Designing a nanobody against a RelE/ParE family toxin

The target is a type II toxin-antitoxin system RelE/ParE family toxin from Actinomycetota, possibly one domain of it: MQTFISVKYEVKFTGGALRDLDALPSAIAWAVLAFCDGPLAENSKRVGKALRNQLNGLHSARRGESRIIYRVDETVVTVDVVRIRHRAQAYQGKA

The starting binder is a nanobody of 113 residues: QVQLQESGGGLVQAGGSLRLSCAASGNVSYFNAMGWYRQAPGKEREFVAAISVAGVTKYADSVKGRFTISRDNAKNTVYLQMNSLKPEDTAVYYCASEEGKYWGQGTQVTVSS

This is the structural model for those sequences.
């Protein structure tokens, strides 16, 4: 039965996002991966907000103290995570 | 509720290999990112590796290049292939889920010189 199947997006990480993930403490990295596996893959546009201005075309979602910056491509049914910003790392600058 | 069952531990010579398995059961709707921790006698639990459903991985620096985490989503099972084992890898290895909230009973890995 495949009449009305929700499309689950493939969540990929850019090189920048992989480096960000590698720098996170293990507990935070786990939380980010779990978020990507569920809410982000299933509801990429609902779990975050579209960004504006210089960040047009990107979305931001929160998981605990982390912000996940990503792009949704509906044509190929993918989400590209481009950055992961942890709150402690953002204390000295704008996010 | 999630139940985790580790297997595959044992005694191996330094330089050898082992493959650990972790089968998840129960309410598998919480079977998202999974991982492995280890604990040697007298030490605190140490992160080893984690993997997302999509296969994105994170490794502790001490095991990069030697250990490979993988998963079979159809079986709700996660694997840890451990190559080039060293005596310092001797520990009880725990499978963990939900960001380390649920743990298995552990499986002993002993690496002799």
């Amino acid at each position: 039965m495949q009449t009305f199947i929700s499309v689950k997006y493939e969540v990929k990480f850019t090189g920048g996002a992989l480096r960000d993930l590698d720098a996170l403490p293990s507990a935070i990295a786990w939380a980010v991966l779990a978020f990507c596996d569920g809410p982000l893959a299933e509801n990429s546009k609902r779990v975050g907000k579209a960004l504006r201005n210089q960040l047009n075309g990107l979305h931001s979602a929160r998981r605990g103290e982390s912000r996940i910056i990503y792009r949704v491509d509906e044509t190929v049914v993918t989400v590209d995570v481009v950055r992961i910003r942890h709150r402690a790392q953002a204390y000295q600058g704008k996010a | 509720q999630v139940q985790l069952q580790e297997s595959g531990g044992g005694l191996v010579q330094a330089g050898g290999s082992l493959r650990l398995s972790c089968a998840a059961s129960g309410n598998v709707s919480y079977f998202n990112a999974m991982g492995w921790y280890r604990q040697a006698p007298g030490k605190e639990r140490e992160f080893v590796a984690a993997i997302s459903v999509a296969g994105v991985t994170k490794y502790a620096d001490s095991v990069k290049g030697r250990f490979t985490i993988s998963r079979d989503n159809a079986k709700n099972t996660v694997y840890l292939q451990m190559n080039s084992l060293k005596p310092e890898d001797t520990a009880v290895y725990y499978c963990a889920s939900e960001e380390g909230k649920y743990w298995g009973q552990g499986t002993q890995v002993t690496v002799s010189s």

Numbering runs sequentially along each chain, without antibody conventions. All structures and outcomes here come from computer prediction and may not match real binding.

The site is largely helical, with target W30 and L33 offering hydrophobic surface and D22 and D37 supplying negative charge. The nanobody meets it with its three binding loops, CDR1 to CDR3, and part of its framework. Each variant is made from, and compared with, the best design so far, called the working design.

What happens with A54Q and E99P together? Binder A54, in CDR2, grazes target V11 and D37, while E99, in CDR3, rests on target W30 and A31 and forms a salt bridge with R63. The score is essentially unchanged, so the starting design stays. Q54 remains peripheral, and P99 keeps only W30. A new backbone hydrogen bond from binder A33 to target W30 may offset the lost salt bridge.

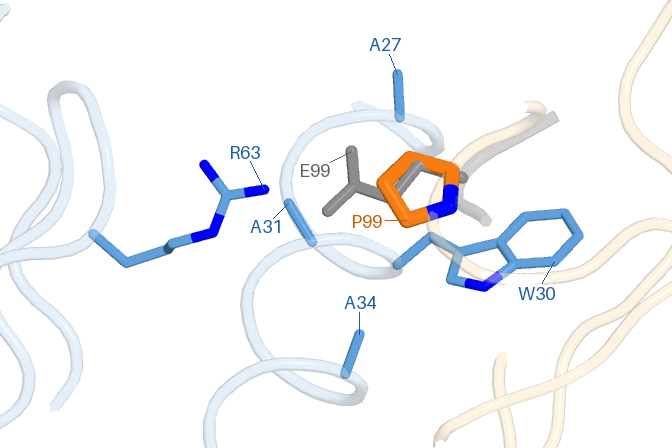
E99P beside target W30, A31 and R63, with the old side chain gray, the new one orange and target residues blue. In every panel, a dashed line is a polar contact in that particular model; only those that persist from model to model count as bonds in the text.

How about F31Y and N32Q in CDR1? Binder F31 has no steady partner, and N32 lies against target D37. The pair is predicted to boost binding and enters the working design. Y31 leans on target K8 and makes a backbone hydrogen bond with it, while Q32 only brushes D37. An aromatic ring suits lysine's long side chain, but the mutations arrive together, so neither can claim the gain.

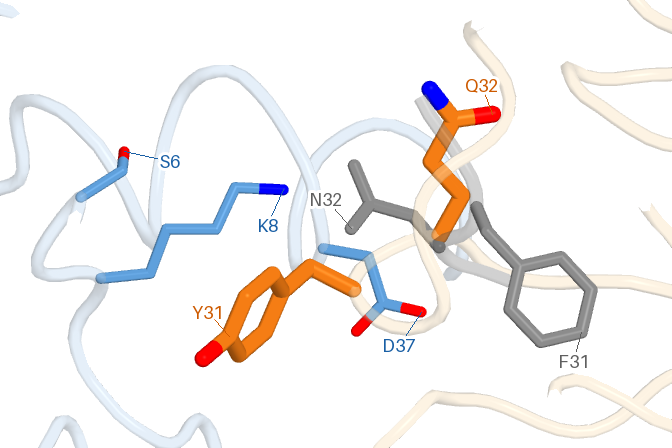
F31Y and N32Q near target K8 and D37, with the old binder overlaid on the new pose.

What if Q32N accompanies K58N? Binder Q32 skims target D37. K58, in CDR2, lies against target A29 and hydrogen bonds to the backbone of L21, D22 and L24. This variant is far inferior by the score. N32 brushes target D37 and G38, and N58 bonds only to S26. Asparagine probably lacks the reach and positive charge to gather those backbone oxygens, though the change at 32 may contribute.

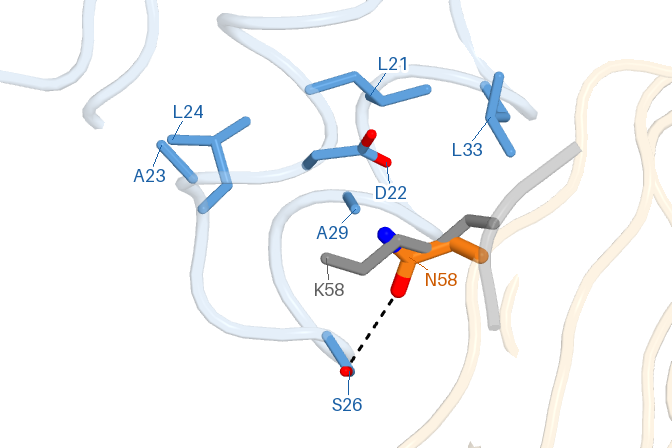
K58N near target L21, D22, L24, S26 and A29.

Where do Y31L and S52R take us? Binder Y31 engages target K8, and S52, in CDR2, lightly touches target L33 and D37. The combination is expected to hurt badly. No reliable pose emerges, so there are no new contacts to read. Arginine may be too bulky beside the helix, or the aromatic ring may be missed.

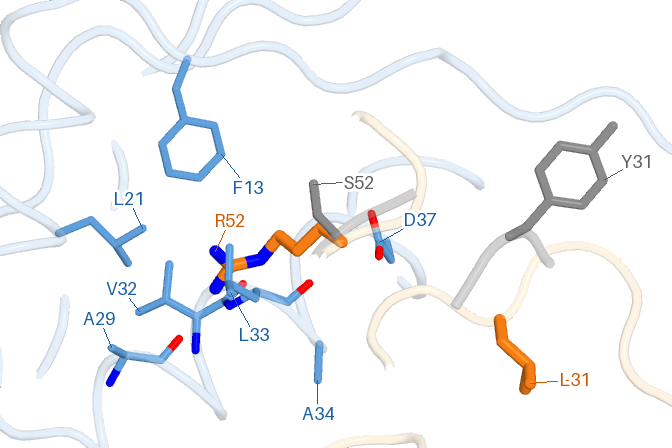
S52R and Y31L overlaid on the earlier pose, with target F13, L33 and D37.

What do Y31R and A54K do? Binder Y31 rests on target K8, and A54 sits at the fringe of target E10 and V11. Together they are predicted to diminish binding. R31 brings positive charge close to K8, a plausible cost, and K54 makes no salt bridge with E10 to compensate.

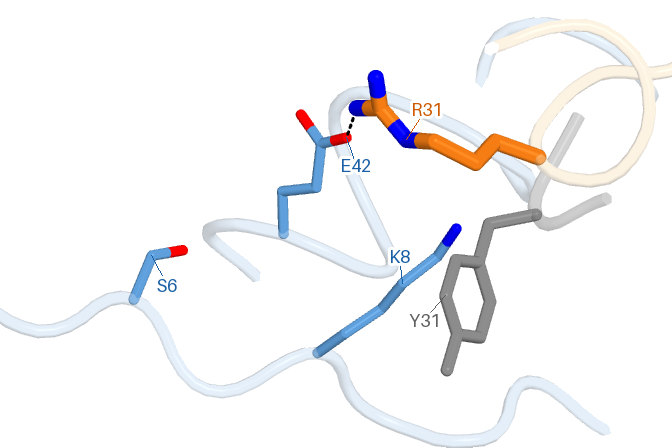
Y31R near target S6, K8 and E42.

And A33P alone? Binder A33, in CDR1, touches target L33 and makes a backbone hydrogen bond with D37. The mutation is expected to help and is carried forward. Proline has no backbone NH to donate, and the hydrogen bond disappears, but its ring fits against target L33, A34 and D37. Broader contact and a stiffer loop probably outweigh the loss.

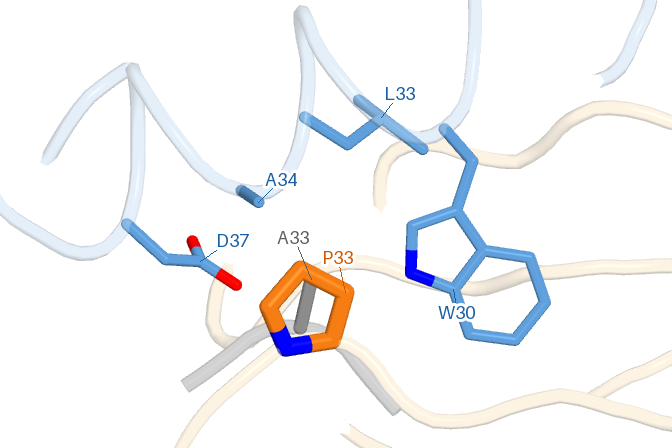
A33P beside target W30, L33, A34 and D37.

What follows from S52K? Binder S52 now sits against target L33. The variant is inferior by the score. The nanobody adopts a different pose, with K52 against target D22. A long, charged side chain probably cannot fit where serine does, which would also account for the arginine result.

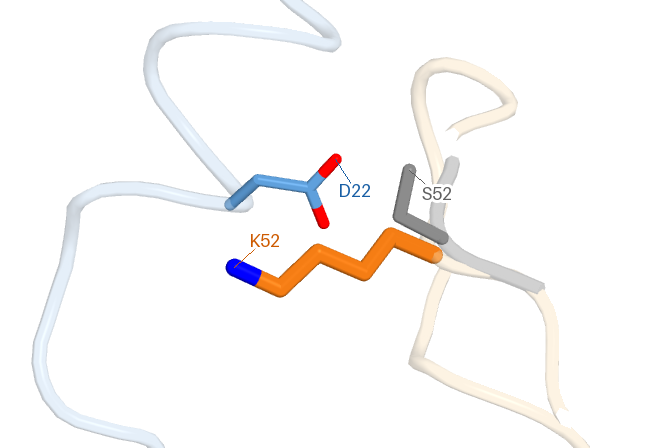
S52K near target D22, with the old binder overlaid on the new pose.

How do Y30H and G35F fare? In CDR1, binder Y30 has no lasting target contact, and G35 just reaches target W30. Predicted binding is greatly diminished, and the complex has no dependable arrangement. A phenyl ring may crowd the tryptophan, though this pair cannot tell us which mutation is responsible.

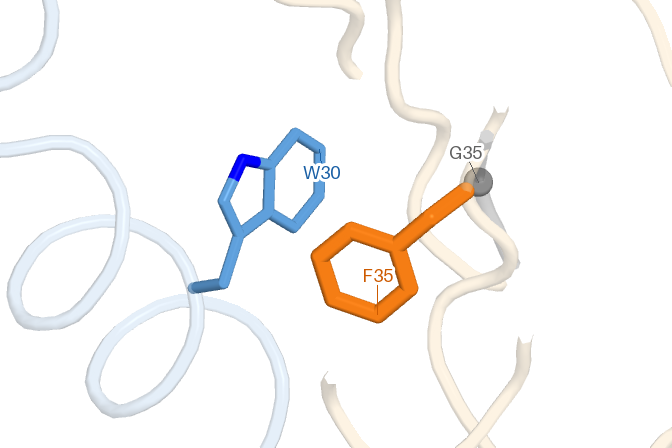
G35F beside target W30.

What does G35S do by itself? It gives a small polar side chain to the binder glycine that grazes target W30. This is expected to hurt severely, and again the pose is unresolved. Glycine's value may lie in the space it leaves for the tryptophan, or in the backbone shape it allows.

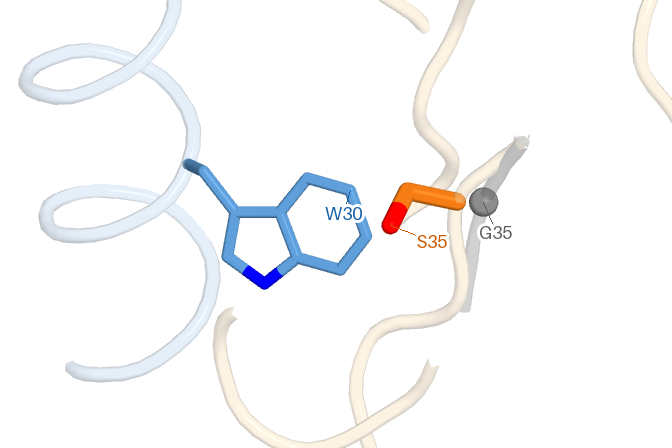
G35S overlaid on the earlier pose, beside target W30.

And G35F without a second mutation? The same glycine at the edge of target W30 becomes a large hydrophobic residue. By the score it is far inferior, with no trustworthy pose. This mutation alone is therefore enough to explain the result with Y30H, and lack of room would explain both serine and phenylalanine.

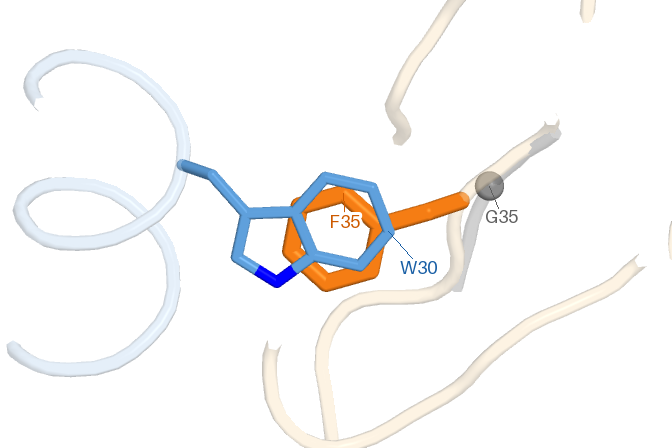
G35F overlaid on the earlier pose, beside target W30.

What comes of Y30R with P33D? Binder Y30 lacks a steady partner, whereas P33 rests on target L33, A34 and D37. The pair is predicted to diminish binding sharply, and the nanobody's placement becomes uncertain. Aspartate would put negative charge on a hydrophobic patch next to target D37, a likely penalty, although the arginine's share is unknown.

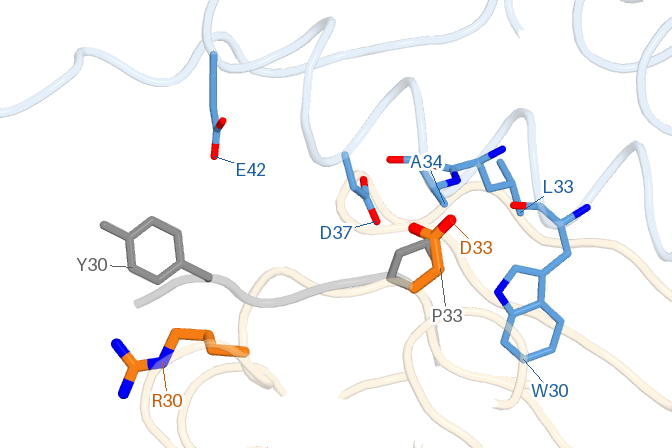
Y30R and P33D overlaid on the earlier pose, with target W30, L33, A34 and D37.

Now, what about Y30I and K58R? Binder Y30 holds nothing steadily, while K58 bonds to the backbone of target L21, D22 and L24 and touches A29. We can expect these mutations to hurt greatly, and no convincing pose appears. Arginine keeps the charge, but its broad, flat tip may not fit where lysine's compact one does. Y30 might also support its own loop, since it is never changed alone.

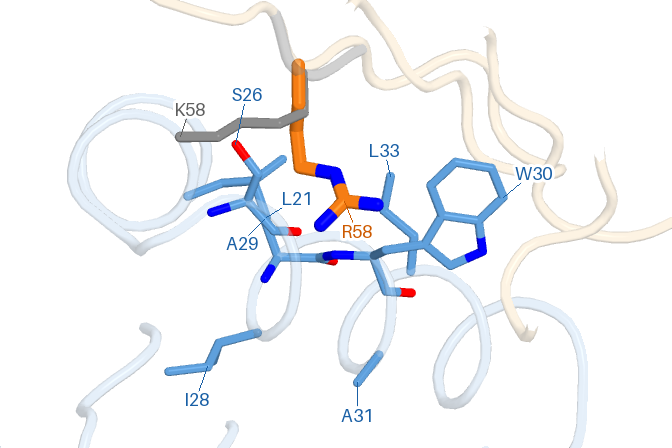
K58R overlaid on the earlier pose, near target L21, S26 and A29.

What is the effect of P33S with G100A? Binder P33 covers target L33, A34 and D37, and G100, in CDR3, skims target W30. The score rates this variant far inferior. S33 touches and hydrogen bonds to W30 but gives up proline's contacts, while A100 still only skims W30. The new bond seems a poor trade for the ring's fit, though losing a flexible glycine could matter too.

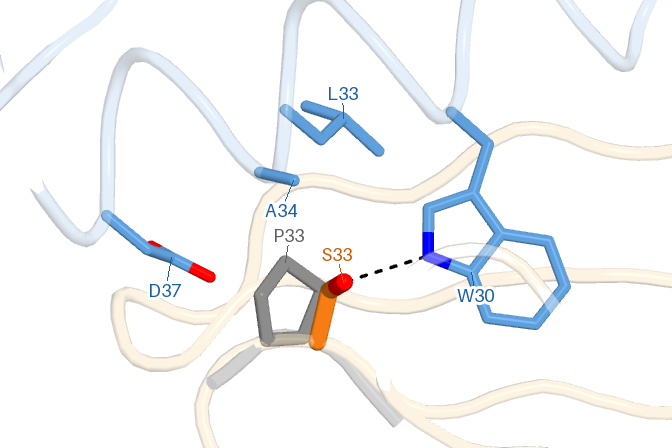
P33S beside target W30, L33, A34 and D37.

How does CDR2 respond to A50I and V53W? Binder A50 touches target W30, and V53 lies against target D37, with a backbone hydrogen bond to it. The variant is superior by the score and becomes the working design. I50 spans target W30 and L33, and W53 keeps both interactions with D37. Binder A54 gains a backbone hydrogen bond to D37, and A96 gains contact with W30. Meanwhile, binder P33, F47 and E99 lose contact with target D37, W30 and A34, respectively. Fuller hydrophobic packing is a likely benefit, but the credit belongs to the pair.

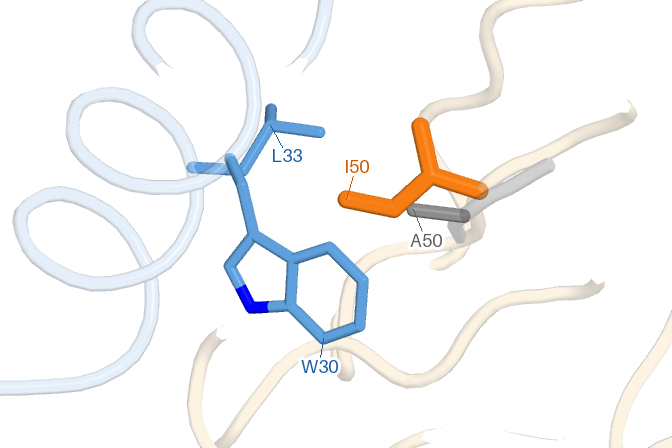
A50I beside target W30 and L33.

What happens if P33A joins T57A? Binder P33 now meets target W30, L33 and A34, and T57, in CDR2, brushes target L21. A large drop in binding is predicted. A33 retains only W30, A57 still brushes L21, and binder K58 adds contact with target S26. The shrunken contact at 33 agrees with proline's earlier advantage over alanine, though threonine may also have been supporting its loop.

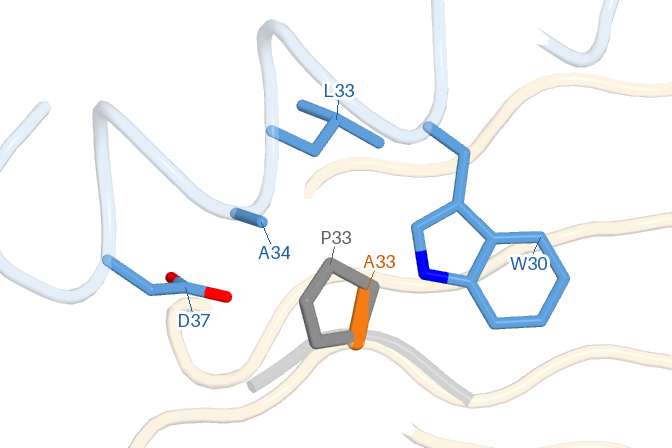
P33A beside target W30, L33, A34 and D37.

Where do G35Y and E98D lead? Binder G35 and E98, the latter in CDR3, both make glancing contact with target W30. The mutations are expected to hurt a great deal. D98 stays marginal. Y35 does press on W30, but binder Y37 and A96 lose that tryptophan, and E99 loses target A31. The ring appears to displace its neighbors, again suggesting little room at 35.

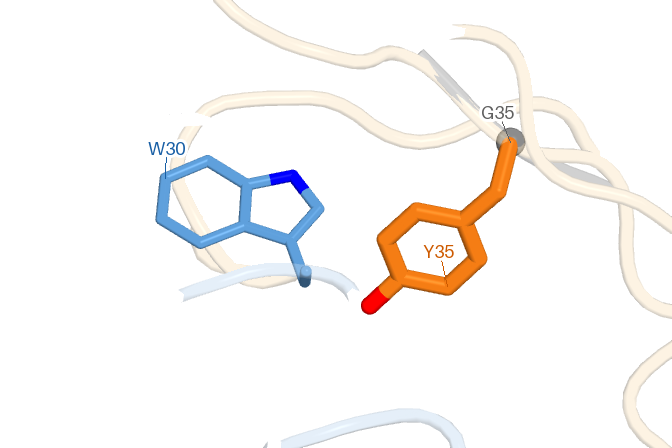
G35Y beside target W30.

What about Y31R paired with A96L? Binder Y31 lies on target K8, and A96, at the base of CDR3, on target W30. Predicted binding is about the same, so the working design stands. R31 again sits near the like charge of K8, but now packs against both K8 and target D37. L96 keeps W30, and binder Y37 gains a hydrogen bond to target S26. These contacts may offset the repulsion, so the earlier loss with Y31R seems to depend on context.

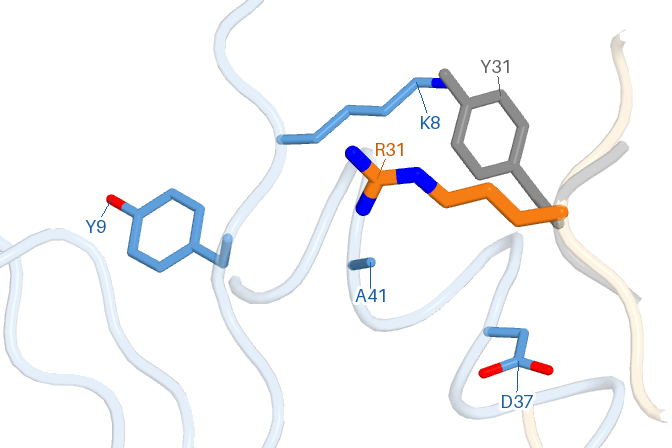
Y31R near target K8, Y9, D37 and A41.

The best design overall carries F31Y, N32Q, A33P, A50I and V53W. It is far superior to the start by the score, and its interface is predicted with confidence: QVQLQESGGGLVQAGGSLRLSCAASGNVSYYQPMGWYRQAPGKEREFVAIISWAGVTKYADSVKGRFTISRDNAKNTVYLQMNSLKPEDTAVYYCASEEGKYWGQGTQVTVSS

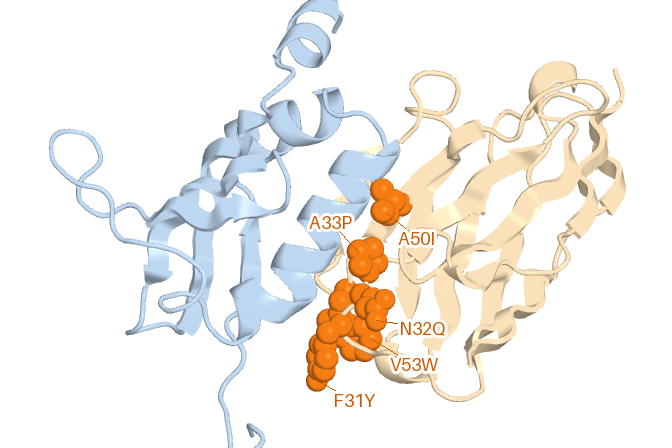
The final complex, with the target pale blue, the binder pale orange and side chains that differ from the start as orange spheres.

So what does this target want? The predictions favor a close hydrophobic fit around target W30 and L33. Binder P33 and I50 touch both, Y37, A96 and E99 flank W30, and V56 covers target L33 and F13. Around that core, they favor backbone hydrogen bonds from binder W53 and A54 to target D37, lysine at 58 to reach the backbone of target L21, D22 and L24, and tyrosine at 31 against target K8. Binder K64 keeps a salt bridge with target D22, though it is never varied.

The predictions also favor leaving space, with glycine at binder position 35 and a small residue such as serine at 52. They argue against the side chains tried at 35, long positive ones at 52 and giving up proline at 33. Replacing K58 or Y30 also looks risky, although that evidence comes only from paired mutations.